Antibody Fv variants against a Thiocystis violacea response regulatory domain

The target is the response regulatory domain of the uncharacterized 76.5 kDa protein in the phbC 3' region of Thiocystis violacea.

Target sequence (residues cited without a prefix): RVLYLGSDQGLMRDLTALVEPKSVQLVQLGSASALAQELRRLAPEVVILDAAAVSVEGGLAAFLGTLYGGEAFHPRAICIARAGSGEDRMEQRLAALRAGAASYLVPPISVKRLASRVLRMC

Starting Fv (heavy chain H: and light chain L:, each numbered sequentially): VH: QVQLVQSGAEVKKPGASVKVSCKASGYTFTNYRINWVRQAPGQGLEWMGWIDPKFGTTNYAQKVQGRVTMTADTSTSTAYMDLRSLRSDDTAVYYCARSPIDSRGPTFSVWGQGTTVTVSS VL: DIVMTQTPLSLSVTPGQPASISCKSSQSLLSFDGNTFLYWYLQKPGQPPQLLIYKASNRASGVPDRFSGSGSGTDFTLKISRVEAEDVGIYYCMQDYALPVTFGQGTKVEIK

Computed backbone of the complex, before any changes:
């Protein structure tokens, strides 16, 4: 089971079509606060985190720190960067990986590569 | 026949809450999301969010985030939308509509009949 | 949020004449698999919206063939080849490509 925190319906639909035949369920969440609650209930193997859906101070790195803090269970996190550029993106990438992200992807996203990465992590 | 039947009209004062129900029949309730869409008098359509009855997961429009709770009871095939801290600009007809979870079927092919909620002092 | 802009906002049509409604999105609605997540609805007076066209060009079940949808990317058109009295109401385009789901402002179609 894989959770997607984000608002991209095209990505959600395309990724579902690629992983569902391999018996992987993709579940979409709309808010970062919902993810913290659902991790314990749904116990996913992978979470896909869209930075645009994480509206917290400190961004993805701060969110990951909160998400993983004090818990015995840690899903692998694939982070998707916000549309943006420059040195801020490199710094955000390093911060996310230091905070425990298994992968950090920069748009435009290859749905096929994302699906392959998800399937390997399951 | 696929049907969504909603609860009756409500009149509320500002600051109160309202809970609208949407009972589904004619299909497997857990295979589709239930969306809530509202329409203020003389205005267009505004999406409020959806619930996935299979997993109990939700997605809310930013404008109503923090004031809305959407739930589903799979034993009765009924979805609920609870809107709190009502304001006069929440006066609208509230619709439920189903959408597929995957890319196969058409979005909002079936709508409930609508529930008029009036918020007046 | 994806902004959906309809033109015109109001349309008076002589019965039997064609009608055309434009809908523009602020970004492309085309997905990886080639689907375009653009939808058209008709709301008749006193009724909930009803689906006319899904995925830009496909007529929903029971919709007369005088209704057709076209367009791609960001520019979409709904055409009614010969407007009938039962076609009066407000027409909405909608995108379900990205959350939040958003609708156009609506186009009111009336008979002259």
């Amino acid at each position: 089971r894989v959770l997607y925190l984000g608002s991209d319906q095209g990505l959600m639909r395309d990724l579902t079509a690629l992983v569902e035949p391999k018996s992987v369920q993709l579940v979409q969440l709309g808010s970062a606060s919902a993810l913290a609650q659902e991790l314990r209930r749904l116990a996913p193997e992978v979470v896909i985190l869209d930075a645009a859906a994480v509206s917290v101070e400190g961004g993805l790195a701060a969110f990951l720190g909160t998400l993983y803090g004090g818990e015995a269970f840690h899903p692998r996190a694939i982070c998707i960067a916000r549309a943006g550029s420059g040195e801020d993106r490199m710094e955000q990438r390093l911060a996310a990986l230091r905070a425990g992200a298994a992968s950090y992807l920069v748009p435009p996203i290859s749905v096929k590569r994302l699906a392959s990465r998800v399937l390997r992590m399951c | 026949q696929v049907q969504l039947v909603q609860s009756g009209a409500e009149v509320k004062k500002p600051g109160a809450s309202v809970k609208v129900s949407c009972k589904a029949s004619g299909y497997t309730f857990t295979n589709y999301r239930i969306n809530w869409v509202r329409q203020a008098p003389g205005q267009g359509l505004e999406w409020m969010g959806w619930i996935d009855p299979k997993f109990g997961t939700t997605n809310y429009a930013q404008k109503v985030q923090g004031r809305v709770t959407m739930t589903a009871d799979t034993s009765t095939s009924t979805a609920y939308m609870d809107l709190r801290s009502l304001r006069s600009d929440d006066t609208a007809v509230y619709y439920c509509a189903r959408s597929p979870i995957d890319s196969r079927g058409p979005t909002f092919s079936v709508w409930g009949q609508g529930t008029t909620v009036t918020v007046s002092s | 949020d994806i902004v959906m802009t309809q033109t015109p906002l109001s349309l008076s049509v002589t019965p039997g004449q064609p009608a055309s409604i434009s809908c523009k999105s602020s970004q492309s609605l085309l997905s990886f698999d080639g689907n375009t997540f653009l939808y058209w609805y008709l709301q008749k007076p006193g009724q909930p919206p009803q689906l006319l066209i899904y995925k830009a060009s496909n007529r929903a079940s029971g919709v007369p063939d005088r209704f057709s949808g076209s367009g791609s990317g960001t520019d979409f058109t709904l055409k009614i080849s010969r407007v009938e009295a039962e076609d009066v109401g407000i027409y909405y385009c909608m995108q379900d490509y990205a959350l939040p789901v958003t609708f156009g402002q609506g186009t009111k179609v009336e008979i002259k």

All structures, and all effects on binding, are computed rather than measured.

The first variant is L:S31→N, in CDR-L1, where the serine only grazes the target's helix residues G10 and D14. Next to the starting design, this variant is predicted to bind the target better. The asparagine rests against G10 and hydrogen-bonds to D14, probably because its longer side chain brings a donor within reach of the carboxylate. Elsewhere, L:D96 gains a hydrogen bond to Q9 and H:S103 loses contact with R13. This design becomes the incumbent.

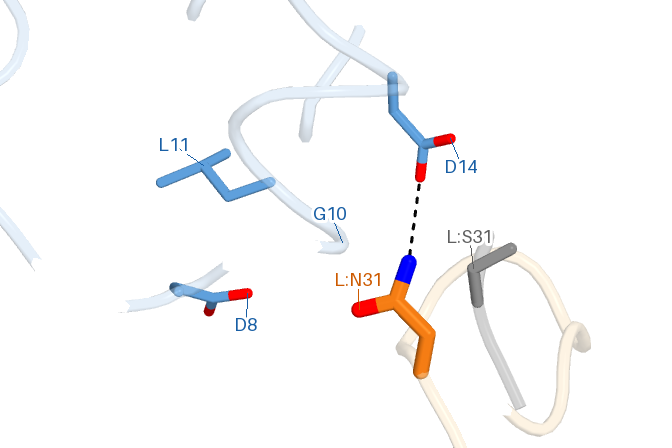
L:S31→N, with the old side chain in gray, the new one in orange and target residues D8, G10, L11 and D14 in blue. Here and below, any dashes link polar atoms that lie close in one sampled model; a bond that most other predictions lack is treated as absent in the text.

In L:Y39→L + L:L99→N, the CDR-L1 tyrosine being replaced lightly brushes R13, while the CDR-L3 leucine lies against S7 and Q9 and forms a main-chain hydrogen bond with S7. In silico, the pair should lower affinity for the target sharply, and it is dropped. The variant cannot be placed reliably on the target. Lost leucine packing may contribute, but the swaps cannot be judged separately.

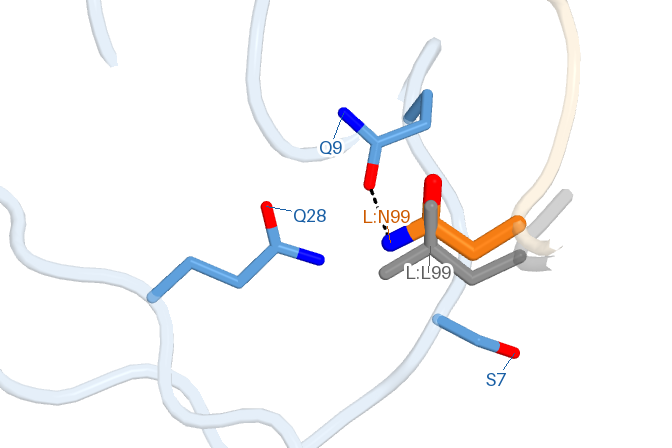
L:L99→N with target residues S7, Q9 and Q28.

L:D96→A replaces a CDR-L3 aspartate that hydrogen-bonds to Q9 and holds R13 through a salt bridge and a backbone hydrogen bond. The swap appears strongly detrimental to predicted binding and is not kept. No dependable bound structure emerges. Alanine has neither charge nor a polar side chain, so R13 is presumably left without its acidic partner.

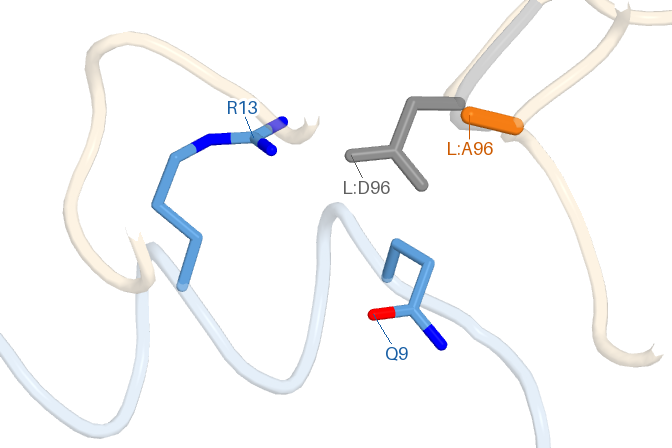
L:D96→A with target residues Q9 and R13.

Here H:W50→S is examined, at a CDR-H2 tryptophan that leans on Q28 in a target strand. Computed binding is greatly diminished by it, and the tryptophan stays. The new contacts are uncertain, but serine is probably too small to fill the space left by the indole ring, which may also support the neighbouring antibody loops.

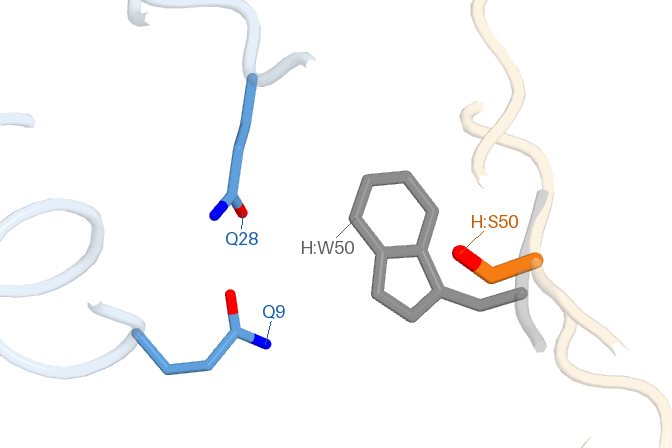
H:W50→S with target residues Q9 and Q28.

H:T107→L + L:A98→P changes a CDR-H3 threonine that hydrogen-bonds to R13 and a CDR-L3 alanine in marginal contact with S7 and Q9. The predicted affinity of this variant, set against the incumbent, comes out far behind, so neither swap is retained. Its position on the target is unresolved. Leucine lacks the threonine hydroxyl and proline may distort CDR-L3, and either could account for the loss.

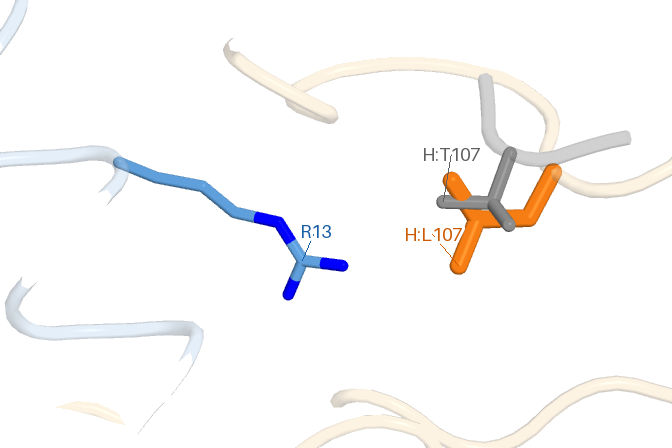
H:T107→L with target residue R13.

H:I101→L alters a CDR-H3 isoleucine that just reaches M12 and R13. Compared with the incumbent, it produces roughly equivalent modelled binding and is not carried forward. The leucine skims R13, and H:S103 regains contact with that arginine. A position so lightly engaged probably makes little distinction between these similar side chains.

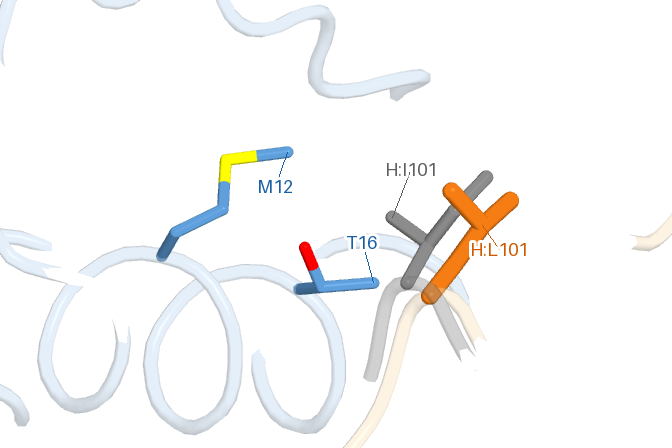
H:I101→L with target residues M12 and T16.

L:L99→I changes only the leucine that sits against S7 and Q9 and bonds to the S7 backbone. Next to the incumbent, this variant is predicted to bind the target far worse, and leucine is kept. Isoleucine makes the same contacts, and H:S103 picks up R13, so the contacts do not explain the result. Branching closer to the backbone may fit this site poorly.

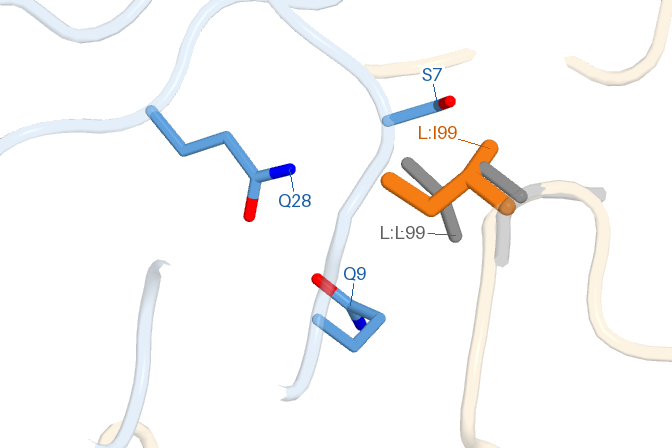
L:L99→I with target residues S7, Q9 and Q28.

H:R33→H replaces the CDR-H1 arginine that hydrogen-bonds to Q28. In silico, it should lower affinity for the target substantially, and the incumbent stands. Modelling gives no trustworthy arrangement of the complex. The shorter histidine may give up the arginine's interaction without supplying another.

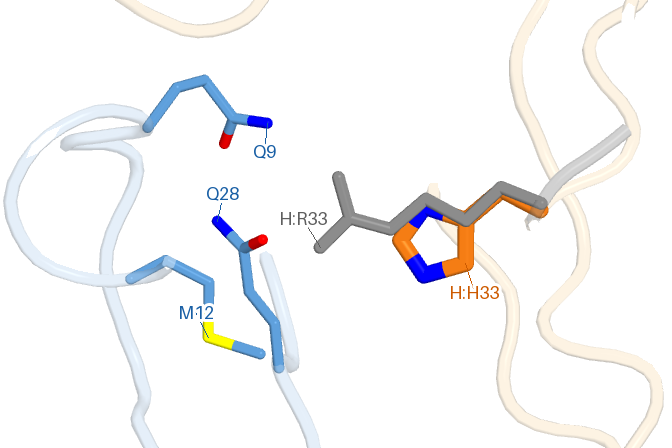
H:R33→H with target residues Q9, M12 and Q28.

H:R104→Y + L:L99→Q exchanges a CDR-H3 arginine, salt-bridged to E20, along with the leucine against S7 and Q9. The combination appears severely detrimental to computed binding and is set aside. With no reliable structure for it, the cause could be the lost charge pair, a polar amide in place of the leucine, or both.

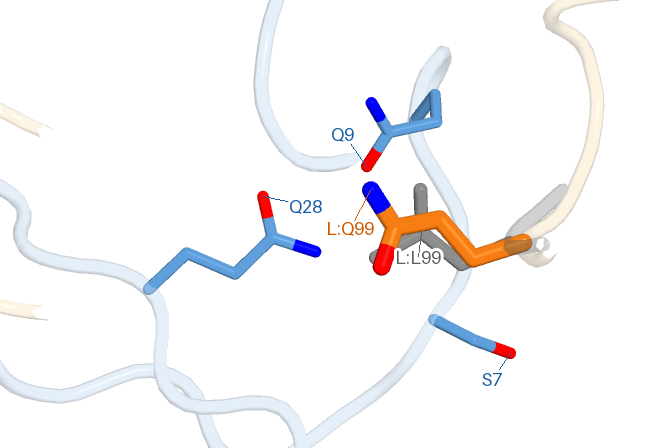
L:L99→Q, laid onto the earlier design's pose, with target residues S7, Q9 and Q28.

Here H:R33→Y + L:F32→Y is examined. The arginine hydrogen-bonds to Q28, and the CDR-L1 phenylalanine lies against D14 and V111. Predicted binding is enhanced by the pair, and both swaps join L:N31 in the incumbent.

The Fv shifts on the target, and H:Y33 settles against R13. L:Y32 contacts G10, L11, D14, I109 and V111, hydrogen-bonds to D14, and makes backbone hydrogen bonds with D8 and I109. H:S103 now touches G10 and bonds to D14, while H:W50 leaves Q28 and H:F55 leaves R1 and Q25. Tyrosine plausibly suits the mixed polar and nonpolar patch around L:Y32, but neither swap can be credited alone.

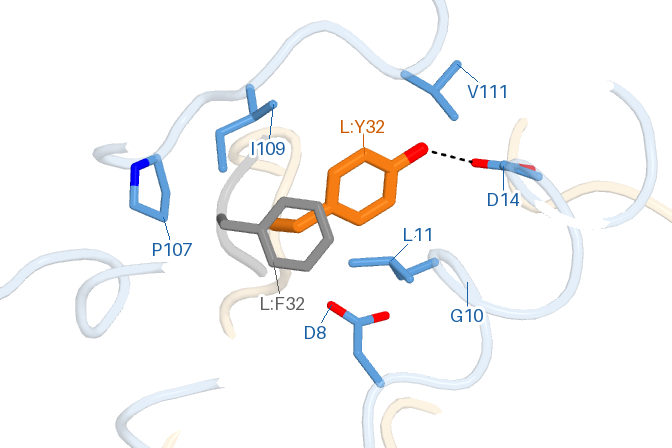
L:F32→Y, with the old binder laid onto the new pose, among target residues D8, G10, L11, D14, I109 and V111.

H:S103→D + L:Y32→H changes the CDR-H3 serine touching G10 and the tyrosine lodged among G10, L11, I109 and V111, both of which hydrogen-bond to D14. The expected affinity, set against the incumbent, comes out far behind, and the pair is discarded. No binding mode is predicted with confidence. Aspartate may be repelled by D14, and histidine offers the nonpolar residues a smaller, more polar ring.

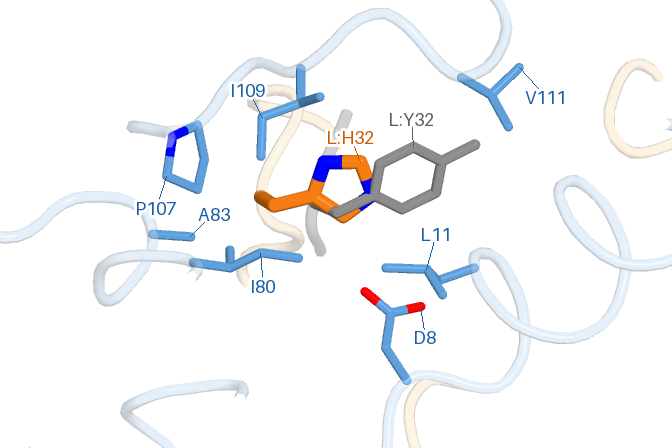
L:Y32→H, laid onto the earlier design's pose, with target residues D8, L11, I109 and V111.

L:D33→L replaces a CDR-L1 aspartate that sits close to the like-charged D14. Compared with the incumbent, it produces much looser predicted binding, so the aspartate remains. The variant has no well-defined placement, and the old contact does not explain why removing an apparent repulsion costs so much. The aspartate may help shape its loop.

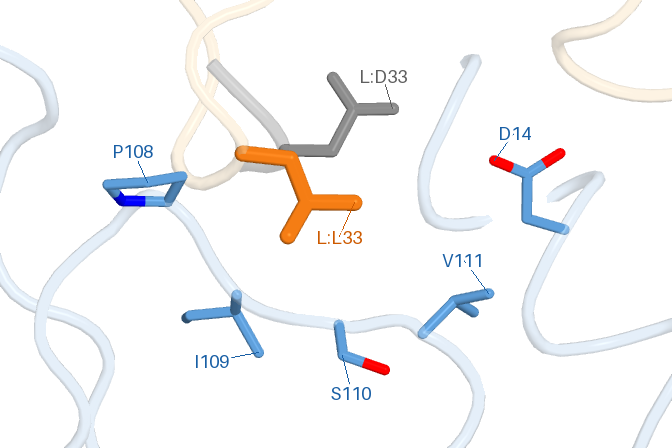
L:D33→L, laid onto the earlier design's pose, with target residues D14, P108, I109, S110 and V111.

L:Y32→F + L:T36→Y takes the hydroxyl off the tyrosine bonded to D14 and enlarges a CDR-L1 threonine that has no consistent target contact. Next to the incumbent, this variant is predicted to bind the target worse and is not adopted. L:F32 keeps the backbone bonds and most of the packing, and reaches L114, but loses D14. L:Y36 finds no lasting partner, and L:N31 loses a contact with D8. The missing hydroxyl is a likely cause, though an indirect effect of L:Y36 is not excluded.

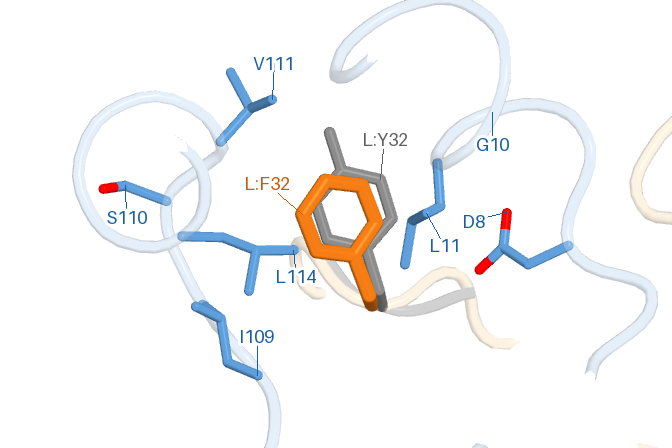
L:Y32→F with target residues D8, G10, L11, I109, V111 and L114.

L:Y97→R replaces a CDR-L3 tyrosine that rests on the loop residue D8 and shares a main-chain hydrogen bond with Q9. In silico, it should raise affinity for the target, and it enters the incumbent. The arginine keeps the Q9 bond and forms a salt bridge with D8, whose charge it probably complements better than an aromatic ring does. The Fv shifts again: H:W50 returns to Q28 and H:F55 to R1 and Q25, while H:Y33 leaves R13 and H:S103 loses its G10 contact and its backbone bond with D14.

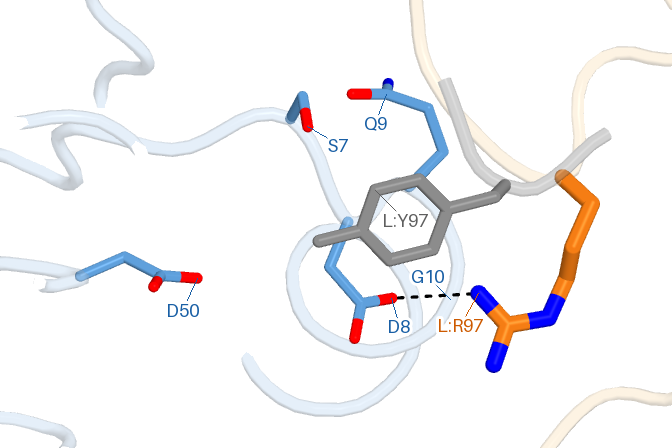
L:Y97→R with target residues S7, D8, Q9, G10 and D50.

The best design of the series carries L:S31→N + H:R33→Y + L:F32→Y + L:Y97→R. It is predicted to bind far better than the start, and its interface is modelled with moderate confidence.

Final Fv: VH: QVQLVQSGAEVKKPGASVKVSCKASGYTFTNYYINWVRQAPGQGLEWMGWIDPKFGTTNYAQKVQGRVTMTADTSTSTAYMDLRSLRSDDTAVYYCARSPIDSRGPTFSVWGQGTTVTVSS VL: DIVMTQTPLSLSVTPGQPASISCKSSQSLLNYDGNTFLYWYLQKPGQPPQLLIYKASNRASGVPDRFSGSGSGTDFTLKISRVEAEDVGIYYCMQDRALPVTFGQGTKVEIK

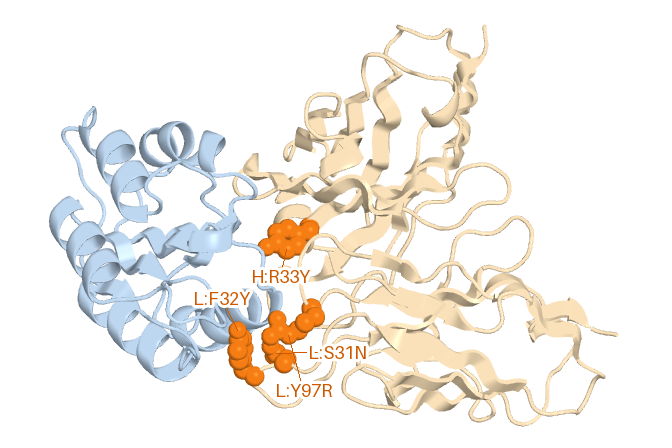
The whole final complex, with the target in pale blue, the binder in pale orange and the side chains that differ from the start as orange spheres.

The predictions favor a binder whose light chain matches the target from S7 to D14. That means an acid at L:96 for R13, a base at L:97 for D8, and an amide at L:31 that reaches D14. They also favor leucine at L:99 against S7 and Q9 and, on the evidence of paired swaps only, tyrosine at L:32 by D8, G10, L11 and V111. L:F37 adds aromatic contact with R13. On the heavy chain, CDR-H2 covers the target strand, with the bulky H:W50 on Q28, H:F55 on Q25 and V27, and H:T57 on V27 and L29.

The same predictions argue against shrinking H:W50 to serine, removing the charge of L:D96, or placing histidine at H:33. They also discourage two swaps that look harmless from the contacts alone: isoleucine for L:L99, and leucine for L:D33 despite its closeness to D14.